# Substitutions in a minibinder against a DUF86 protein

The starting design is a helical minibinder of 81 residues that lays its second and third helices against a largely helical face of the target, a DUF86 domain-containing protein from Ferrovibrio sp.

Target sequence: MPNTRFWLQSILENISHIRSFMAGMDRESFQRDSKTVFAIKAVLMEISEASRHLPREMIERHPDLLWKEIRGLRNVFAHEYFRIDLDQVWKTIKIRVGPLETAIQAELDRLDNE

Starting design: NKKKKIKKKIKKLKKEIKKVVKEIKKKVKNKKDKKLFEAFLYLIKSRIKKIKYADDEDQLEFVLDTLKDQLKEFKKFLKEI

Predicted complex (target, then binder):
């Protein structure tokens, strides 16, 4: 239980950092801001790593999330930075971060109610 | 033991990060770079706070790897300004 809370809180905090970095940005400004892209990459890699430590039971409660993609982000970013389609990264953040945040918060609430 | 070794490495990384942050503060000038740097500072503060709550080797290694990545990003930021 304490171990699981650490990983959930890490994911949730990094999601809030994504929102902070992207505040006030549109798609074009994101693509032109390489320093912000580096910051987002670091945060996504941490989310990816933390998600690998989540219990299988928790993963199975949220089958609608693409856990394989989330957990694989570290491998994608580690060696192929210059091949990453920034438009695809922008779209993935806009589509995937919200549902992930909802699931992580639900699991934190579940731990609080035990 | 392994936890003690990891904690020593974390302490060393914190010192290196502080040194690079100090150099960035001296060189950063434009408004965009200052804003991004402030966001990086907020991120590192959050990551350092997690040290207190890391209980096992996996959690300590995660903190260590996070700080290693942050140092790399700060060094890259310093080169680009």
């Amino acid at each position: 239980m304490p171990n699981t809370r650490f990983w959930l809180q890490s994911i949730l905090e990094n999601i809030s950092h994504i929102r902070s970095f992207m505040a006030g940005m549109d798609r074009e400004s994101f693509q032109r801001d390489s320093k912000t892209v580096f910051a987002i990459k670091a945060v996504l890699m941490e989310i990816s790593e933390a998600s690998r430590h989540l219990p299988r039971e928790m993963i199975e409660r949220h089958p609608d999330l693409l856990w394989k993609e989330i957990r694989g982000l570290r491998n994608v970013f580690a060696h192929e930075y210059f091949r990453i389609d920034l438009d695809q990264v922008w779209k993935t953040i806009k589509i995937r971060v919200g549902p992930l945040e909802t699931a992580i918060q639900a699991e934190l609430d579940r731990l609080d109610n035990e | 033991n392994k936890k003690k070794k990891i904690k020593k490495k974390i302490k060393k990384l914190k010192k290196e990060i502080k040194k690079v942050v100090k150099e960035i503060k001296k060189k950063v000038k434009n408004k965009k770079d200052k804003k991004l740097f402030e966001a990086f500072l907020y991120l590192i503060k959050s990551r350092i706070k997690k040290i207190k709550y890391a209980d096992d080797e996996d959690q300590l290694e995660f903190v260590l790897d996070t700080l290693k990545d942050q140092l790399k990003e700060f060094k890259k930021f310093l080169k680009e300004i």

Binder helix 2 runs past target E13, H17 and F21, while helix 3 reaches from target F6 and W7 to F38. All structures and outcomes here are computed, not measured. Each variant is made from the best design so far, called the reference, and compared with it.

## 1. F40I and R47A

Problem: In helix 2, binder F40 rests on target A39, and binder R47 forms a salt bridge with target E46. What do F40I and R47A do together?

Solution: The variant ranks better and becomes the reference. Neither new residue keeps a steady contact, and binder K50 loses its salt bridge to target E13. Smaller side chains may let the helix settle more comfortably, but neither substitution can be credited alone.

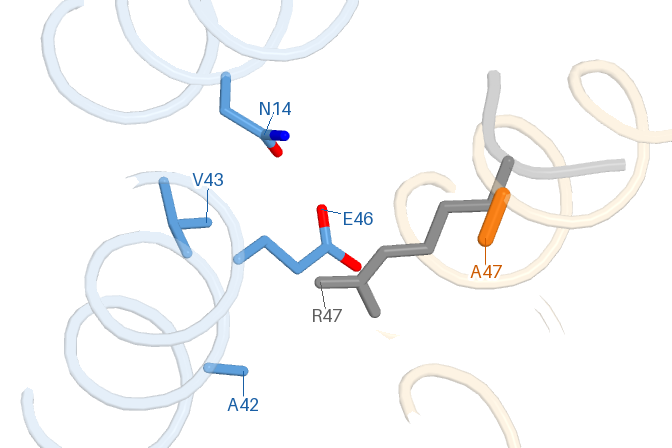
R47A is shown with the old side chain in gray, the new one in orange, and target N14, A42, V43 and E46 in blue. In every panel, a dashed line is a polar contact in that particular model; the discussion ignores those that don't recur across predictions.

## 2. Y42T

Problem: Binder Y42, in helix 2, lies against target H17. How does Y42T fare?

Solution: It is a far better predicted binder and is carried forward. Threonine only grazes H17, while binder E73 gains a salt bridge to target K41 and binder F77 meets target F38. The bulky ring may have hindered a better fit elsewhere.

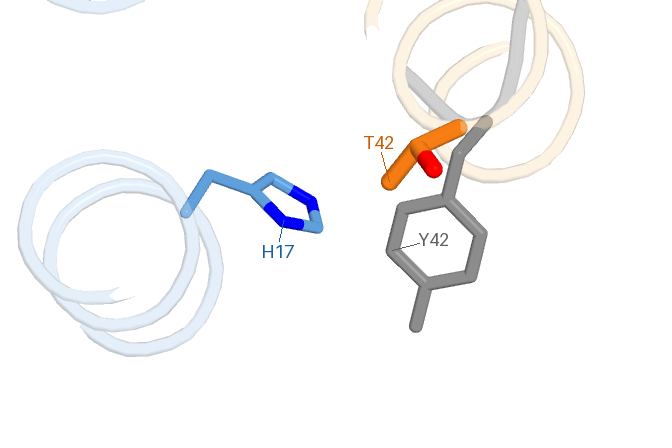
Y42T is shown beside target H17.

## 3. L36D and E73Y

Problem: Binder L36, in helix 2, touches target K35; binder E73, in helix 3, lies on target F38 and pairs with K41. What follows from L36D with E73Y?

Solution: The variant comes out far behind in the prediction. The binder shifts, and its tyrosine meets target K35 and F38, hydrogen bonding to the K35 backbone. The aspartate sits near target D33, so repulsion between negative charges may contribute.

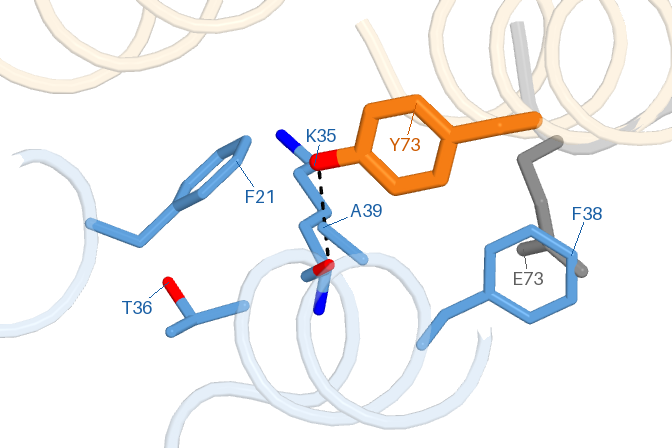
E73Y appears near target K35 and F38, with the old binder laid onto the new pose.

## 4. A39Y and Q59R

Problem: Binder A39, in helix 2, contacts target F21, and binder Q59, in helix 3, lies against target F6 and W7. What happens with A39Y and Q59R?

Solution: The pair is predicted to be very damaging. Tyrosine reaches target H17, F21 and V43 and hydrogen bonds to N14, but the pose shifts. Arginine merely brushes target H53, and binder F62 leaves target F6 and W7. The added contacts probably cannot repay that lost aromatic packing.

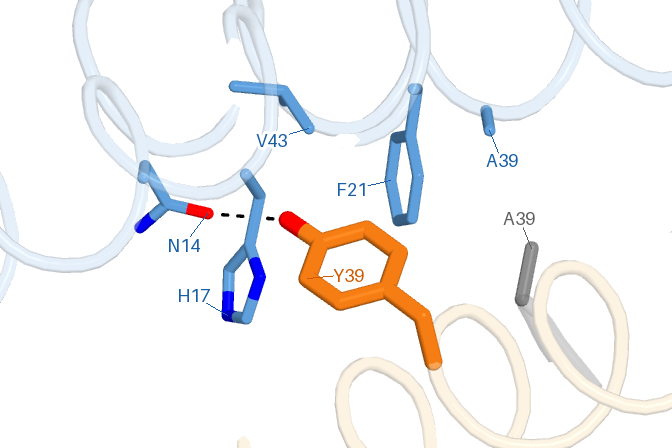
A39Y is drawn among target N14, H17, F21 and V43.

## 5. T66I

Problem: Binder T66, midway along helix 3, sits against target E46. What does T66I do?

Solution: It scores below the reference. The binder takes a different pose, with isoleucine on target M45. Trading a hydroxyl for more hydrocarbon may favor another placement in this sequence.

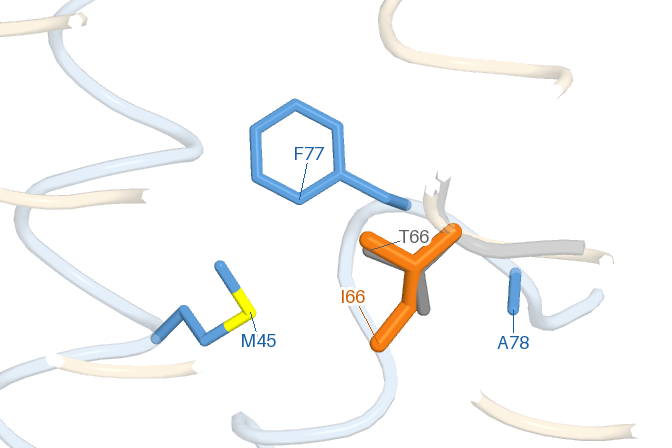
T66I is shown near target M45, F77 and A78, with the old binder superposed on the new pose.

## 6. L36M

Problem: Binder L36 leans on target K35. How does the longer, more flexible side chain of L36M compare?

Solution: The variant ranks far worse. Methionine still touches target K35, but binder F62 loses target A50 and binder E73 loses its salt bridge. The local contact does not explain so large a drop.

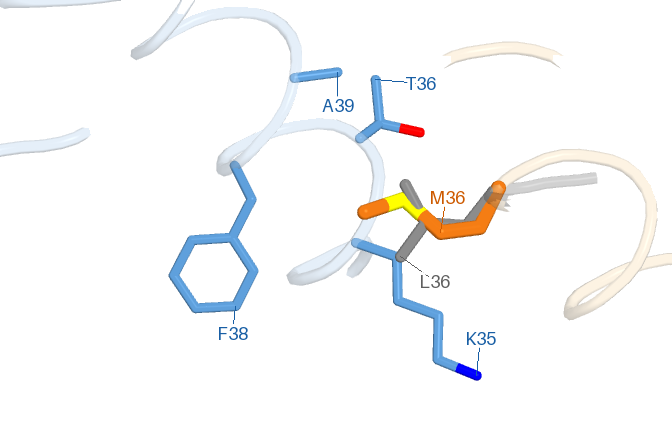
L36M is drawn with target K35, T36, F38 and A39.

## 7. Q59A and E73D

Problem: Binder Q59 contacts target F6 and W7, and binder E73 contacts target F38 and K41. What if Q59A and E73D shorten both?

Solution: This is a much poorer predicted binder. Aspartate keeps the salt bridge and the F38 contact, but alanine holds nothing steadily. The pose shifts and binder F62 loses target F6, which suggests, without isolating it, a cost at position 59.

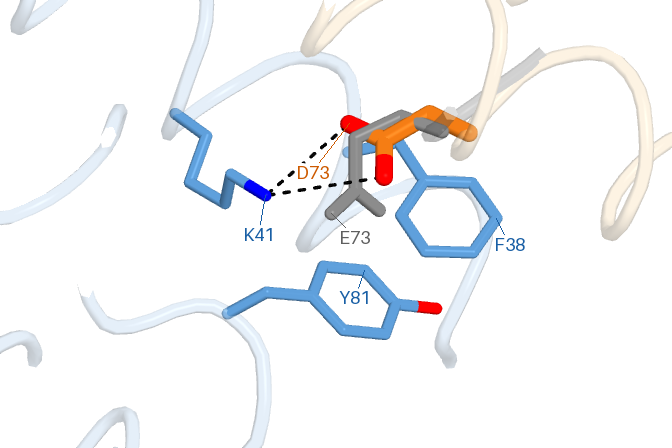
E73D appears with target F38, K41 and Y81, with the old binder laid onto the new pose.

## 8. A39W and S46T

Problem: In helix 2, binder A39 touches target F21, and binder S46 hydrogen bonds to target H17. What is the effect of A39W with S46T?

Solution: The variant scores far below the reference. Tryptophan reaches target F21 and T36 and threonine keeps the hydrogen bond, yet helix 3 loses contacts with target F38 and K41. Extra bulk on helix 2 may disturb how its neighbor sits.

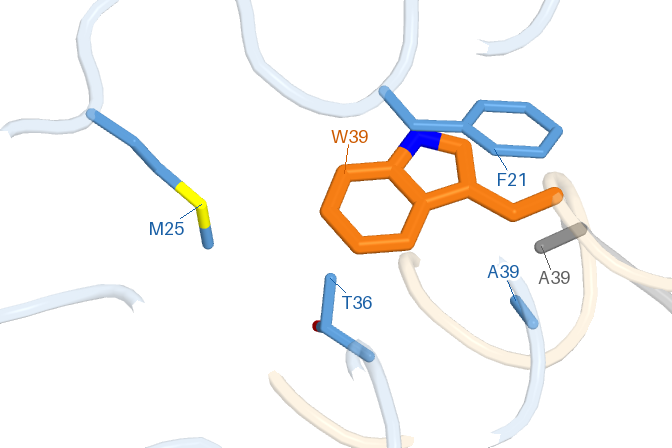
A39W is shown among target F21, M25, T36 and A39.

## 9. D58H and E73Y

Problem: Binder D58, early in helix 3, skims target W7 and H53, while binder E73 meets target F38 and K41. How do D58H and E73Y fare?

Solution: Together they are predicted to be highly damaging. In a shifted pose, histidine only grazes W7, and tyrosine touches F38 but cannot form the salt bridge. Losing either acidic side chain could be responsible.

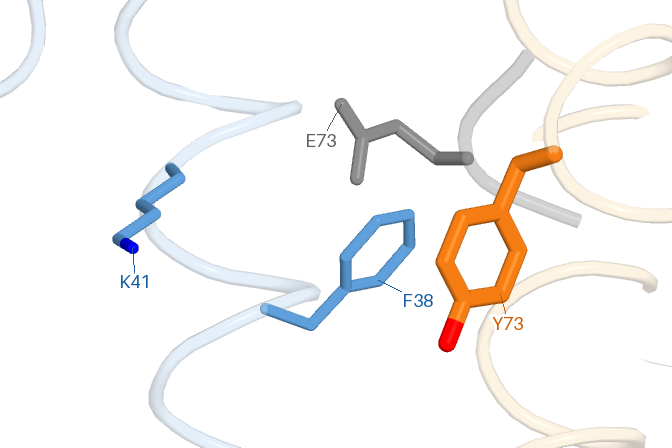
E73Y is drawn beside target F38 and K41.

## 10. L36Y

Problem: Binder L36 rests against target K35. What happens when L36Y puts a ring there?

Solution: It is predicted to be tolerated, ranking about level, and the reference stays. Tyrosine keeps the contact; binder K35 gains a salt bridge to target D33 while binder E73 loses its own. Such gains and losses may cancel.

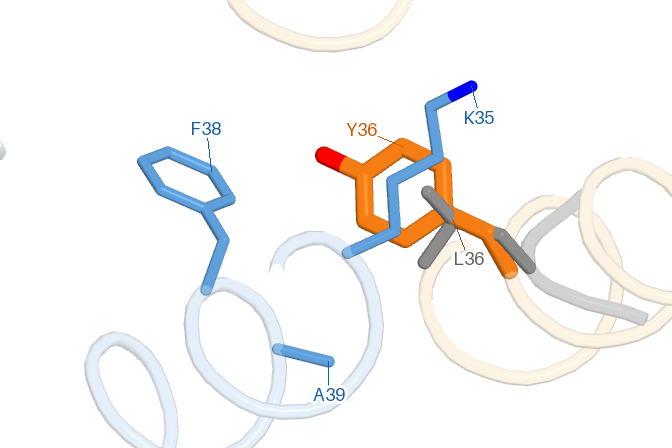
L36Y is shown with target K35, F38 and A39.

## 11. K32D and E73D

Problem: Binder K32, in helix 2, has no lasting target contact, whereas binder E73 engages target F38 and K41. What comes of K32D with E73D?

Solution: The variant ranks far worse. It cannot be placed reliably on the target, so no contacts explain the result. Either the charge reversal or the shorter acid could contribute.

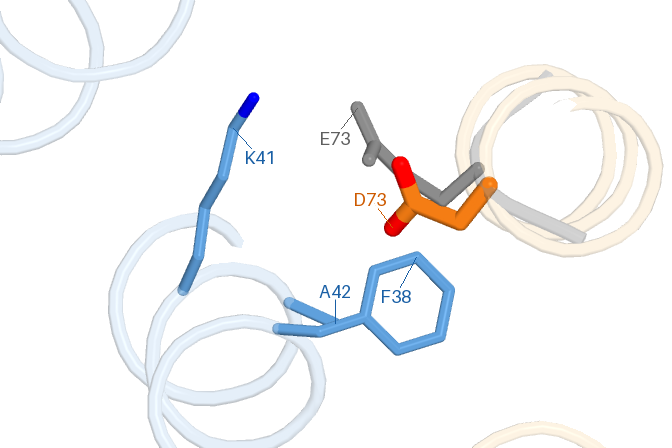
E73D appears near target F38, K41 and A42, with the variant laid onto the earlier design's pose.

## 12. D58L

Problem: Binder D58 makes only glancing contact with target W7 and H53. How does the hydrophobic substitution D58L compare?

Solution: It comes out far behind in the prediction, with no dependable pose. Aspartate often stabilizes the beginning of a helix, so its role here may be partly structural.

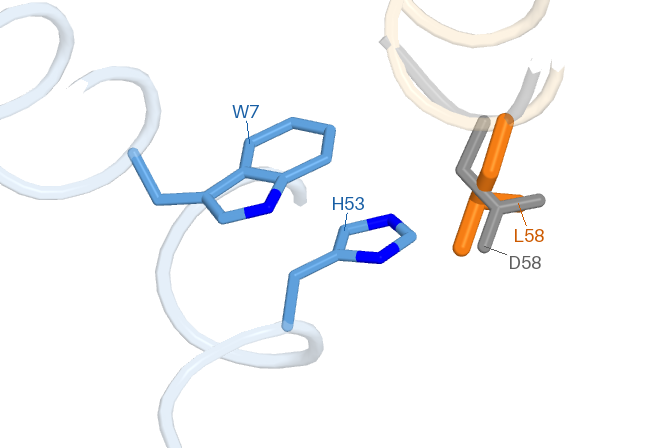
D58L is shown near target W7 and H53, with the variant superposed on the earlier design's pose.

## 13. L43F and E73I

Problem: Binder L43, in helix 2, touches target F21 and A39, and binder E73 meets target F38 and K41. What do L43F and E73I change?

Solution: The variant scores about level with the reference and is not kept. Phenylalanine contacts target H17, F21, V43 and E46; isoleucine contacts target F38, A39 and A42. Broader packing may offset the lost salt bridge to K41.

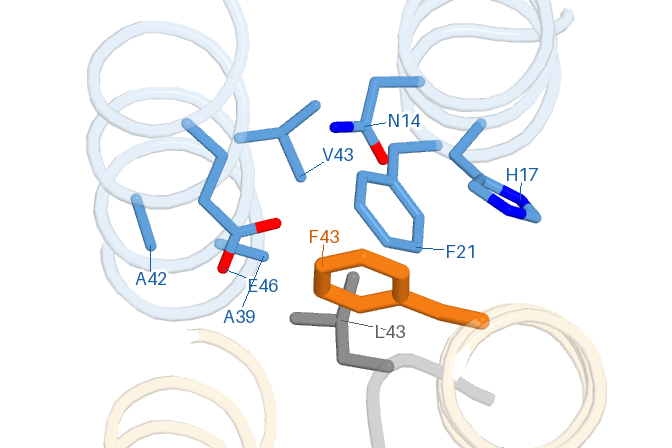
L43F is drawn among target H17, F21, V43 and E46.

## 14. L36M and T66I

Problem: Binder L36 touches target K35, and binder T66 touches target E46. What happens when L36M and T66I are combined?

Solution: The pair is predicted to be advantageous and gives the new reference, although each alone ranks worse. Methionine spans target K35 and F38, and isoleucine stays on E46, while binder E73 loses its salt bridge. The two may support a placement that neither achieves alone, though the contacts do not show how.

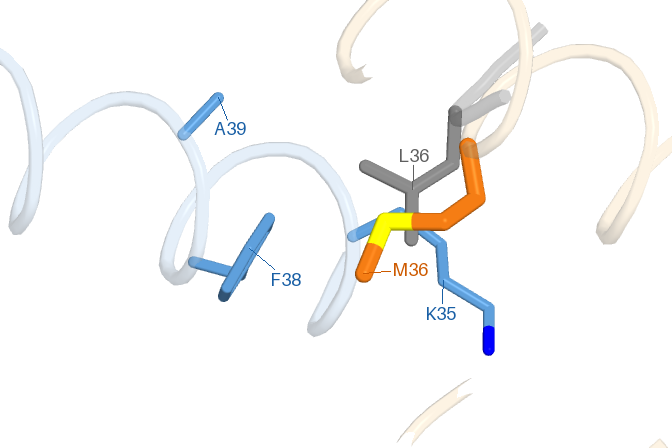
L36M is shown beside target K35, F38 and A39.

## 15. L43A and F74W

Problem: Binder L43 now rests on target F21 and A42, and binder F74, in helix 3, on target F38. How does L43A with F74W fare?

Solution: The variant is a far poorer predicted binder. It adopts another pose, with alanine against target A42 and E46 and tryptophan still on F38. Lost leucine packing or crowding by the larger ring may displace it.

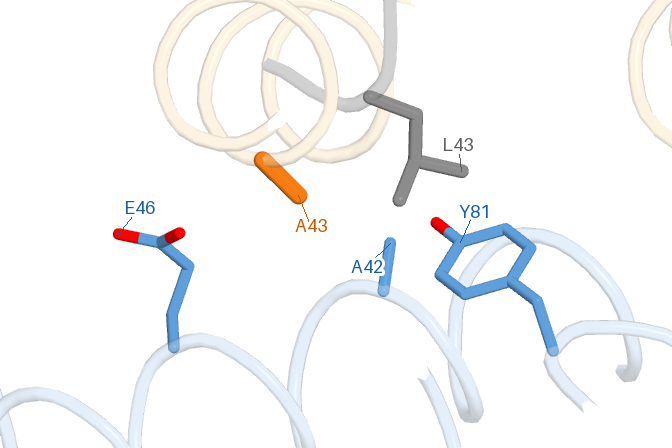
L43A appears with target A42, E46 and Y81, with the old binder laid onto the new pose.

## 16. A39L and Q59P

Problem: Binder A39 contacts target F21; binder Q59 lies on target F6 and W7 and hydrogen bonds to the backbone of N3. What follows from A39L and Q59P?

Solution: The variant scores far below the reference. The binder sits differently, with leucine on target H17 and F21 and proline lacking a steady partner. Added bulk at 39 and the lost glutamine contacts are both plausible causes.

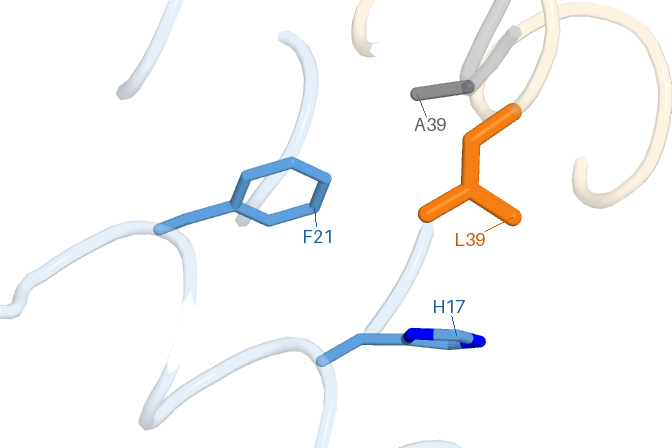
A39L is shown by target H17 and F21, with the old binder superposed on the new pose.

## 17. S46K

Problem: Binder S46 hydrogen bonds to target E13 and H17. What does a positive charge, from S46K, do here?

Solution: It is predicted to be severely damaging. Lysine pairs with target E46 in a different pose. The original site probably suits a short polar side chain and cannot house a long one, despite the nearby acid.

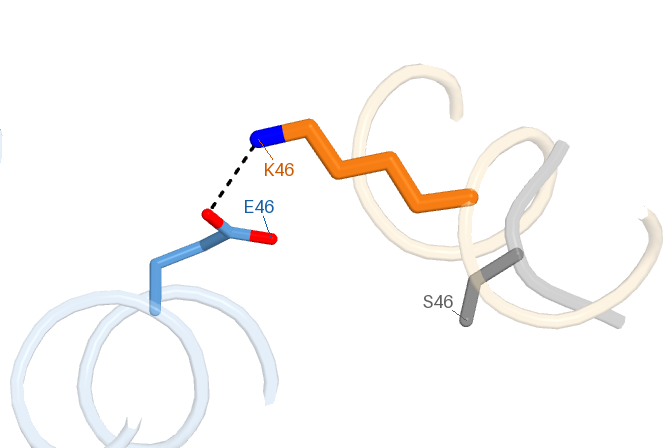
S46K is drawn with target E46, with the old binder laid onto the new pose.

## 18. K35E and Q59H

Problem: Binder K35, in helix 2, forms a salt bridge with target D33, and binder Q59 engages target N3, F6 and W7. How do K35E and Q59H compare?

Solution: The variant ranks far worse. Glutamate finds no steady contact, histidine hydrogen bonds to target E49, and in the shifted pose binder S46 loses its bond to target H17. Giving up contacts at both ends probably lets the binder slide.

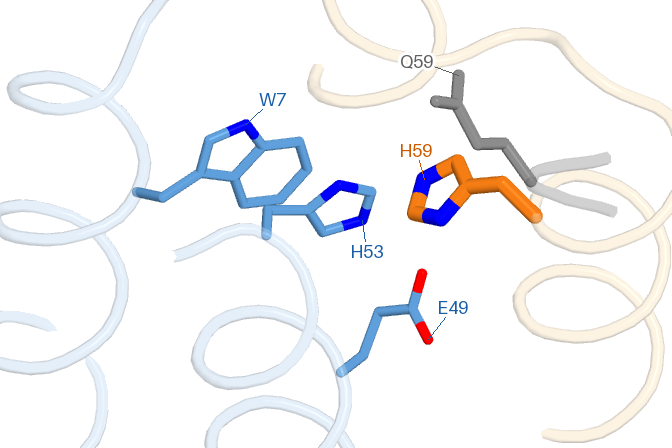
Q59H appears among target W7, E49 and H53, with the old binder superposed on the new pose.

## 19. D58P and Q59P

Problem: Binder D58 now rests on target H53, and binder Q59 on target F6 and W7. What results from D58P with Q59P?

Solution: The variant comes out far behind in the prediction, and its placement is uncertain. Adjacent prolines remove both polar side chains and may distort the start of helix 3.

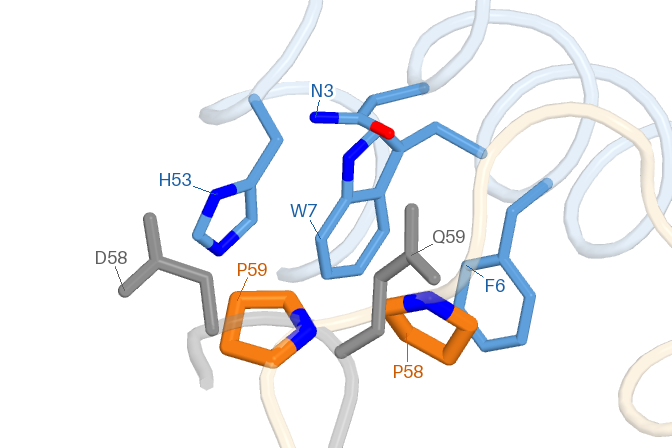
D58P and Q59P are shown near target N3, F6, W7 and H53, with the variant laid onto the earlier design's pose.

## The final design

The best design is variant 14, carrying L36M, F40I, Y42T, R47A and T66I. It ranks far better than the start, and its interface is predicted with confidence.

Final sequence: NKKKKIKKKIKKLKKEIKKVVKEIKKKVKNKKDKKMFEAILTLIKSAIKKIKYADDEDQLEFVLDILKDQLKEFKKFLKEI

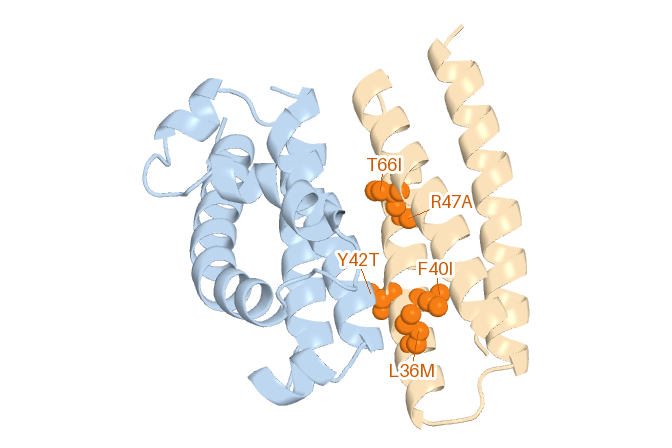
The whole final complex shows the target in pale blue and the binder in pale orange, with side chains that differ from the start as orange spheres.

## What this target wants

Along binder helix 2, the predictions favor modest side chains facing target E13, H17 and F21: alanine at 39, threonine at 42 and a hydrogen-bonding serine at 46, beside a larger hydrophobic residue at 43. Isoleucine at 40 and alanine at 47 are favored as a pair. Binder K49 and K50 complement target E13, while binder D33 and K35 pair with target K35 and D33.

On helix 3, the predictions favor keeping binder D58 and Q59, with Q59 and F62 covering target F6 and W7. Every variant replacing Q59 ranks far worse, though each carries a second substitution. Binder M36, E73 and F74 gather around target F38, and M36 and I66 are favored only together.

The predictions argue against lysine at binder position 46 and leucine at 58 and, less certainly, against bulk at 39, acids at 32, 35 or 36, and proline early in helix 3. Above all they favor preserving the pose: every variant that moves the binder ranks worse, whatever new contacts it makes.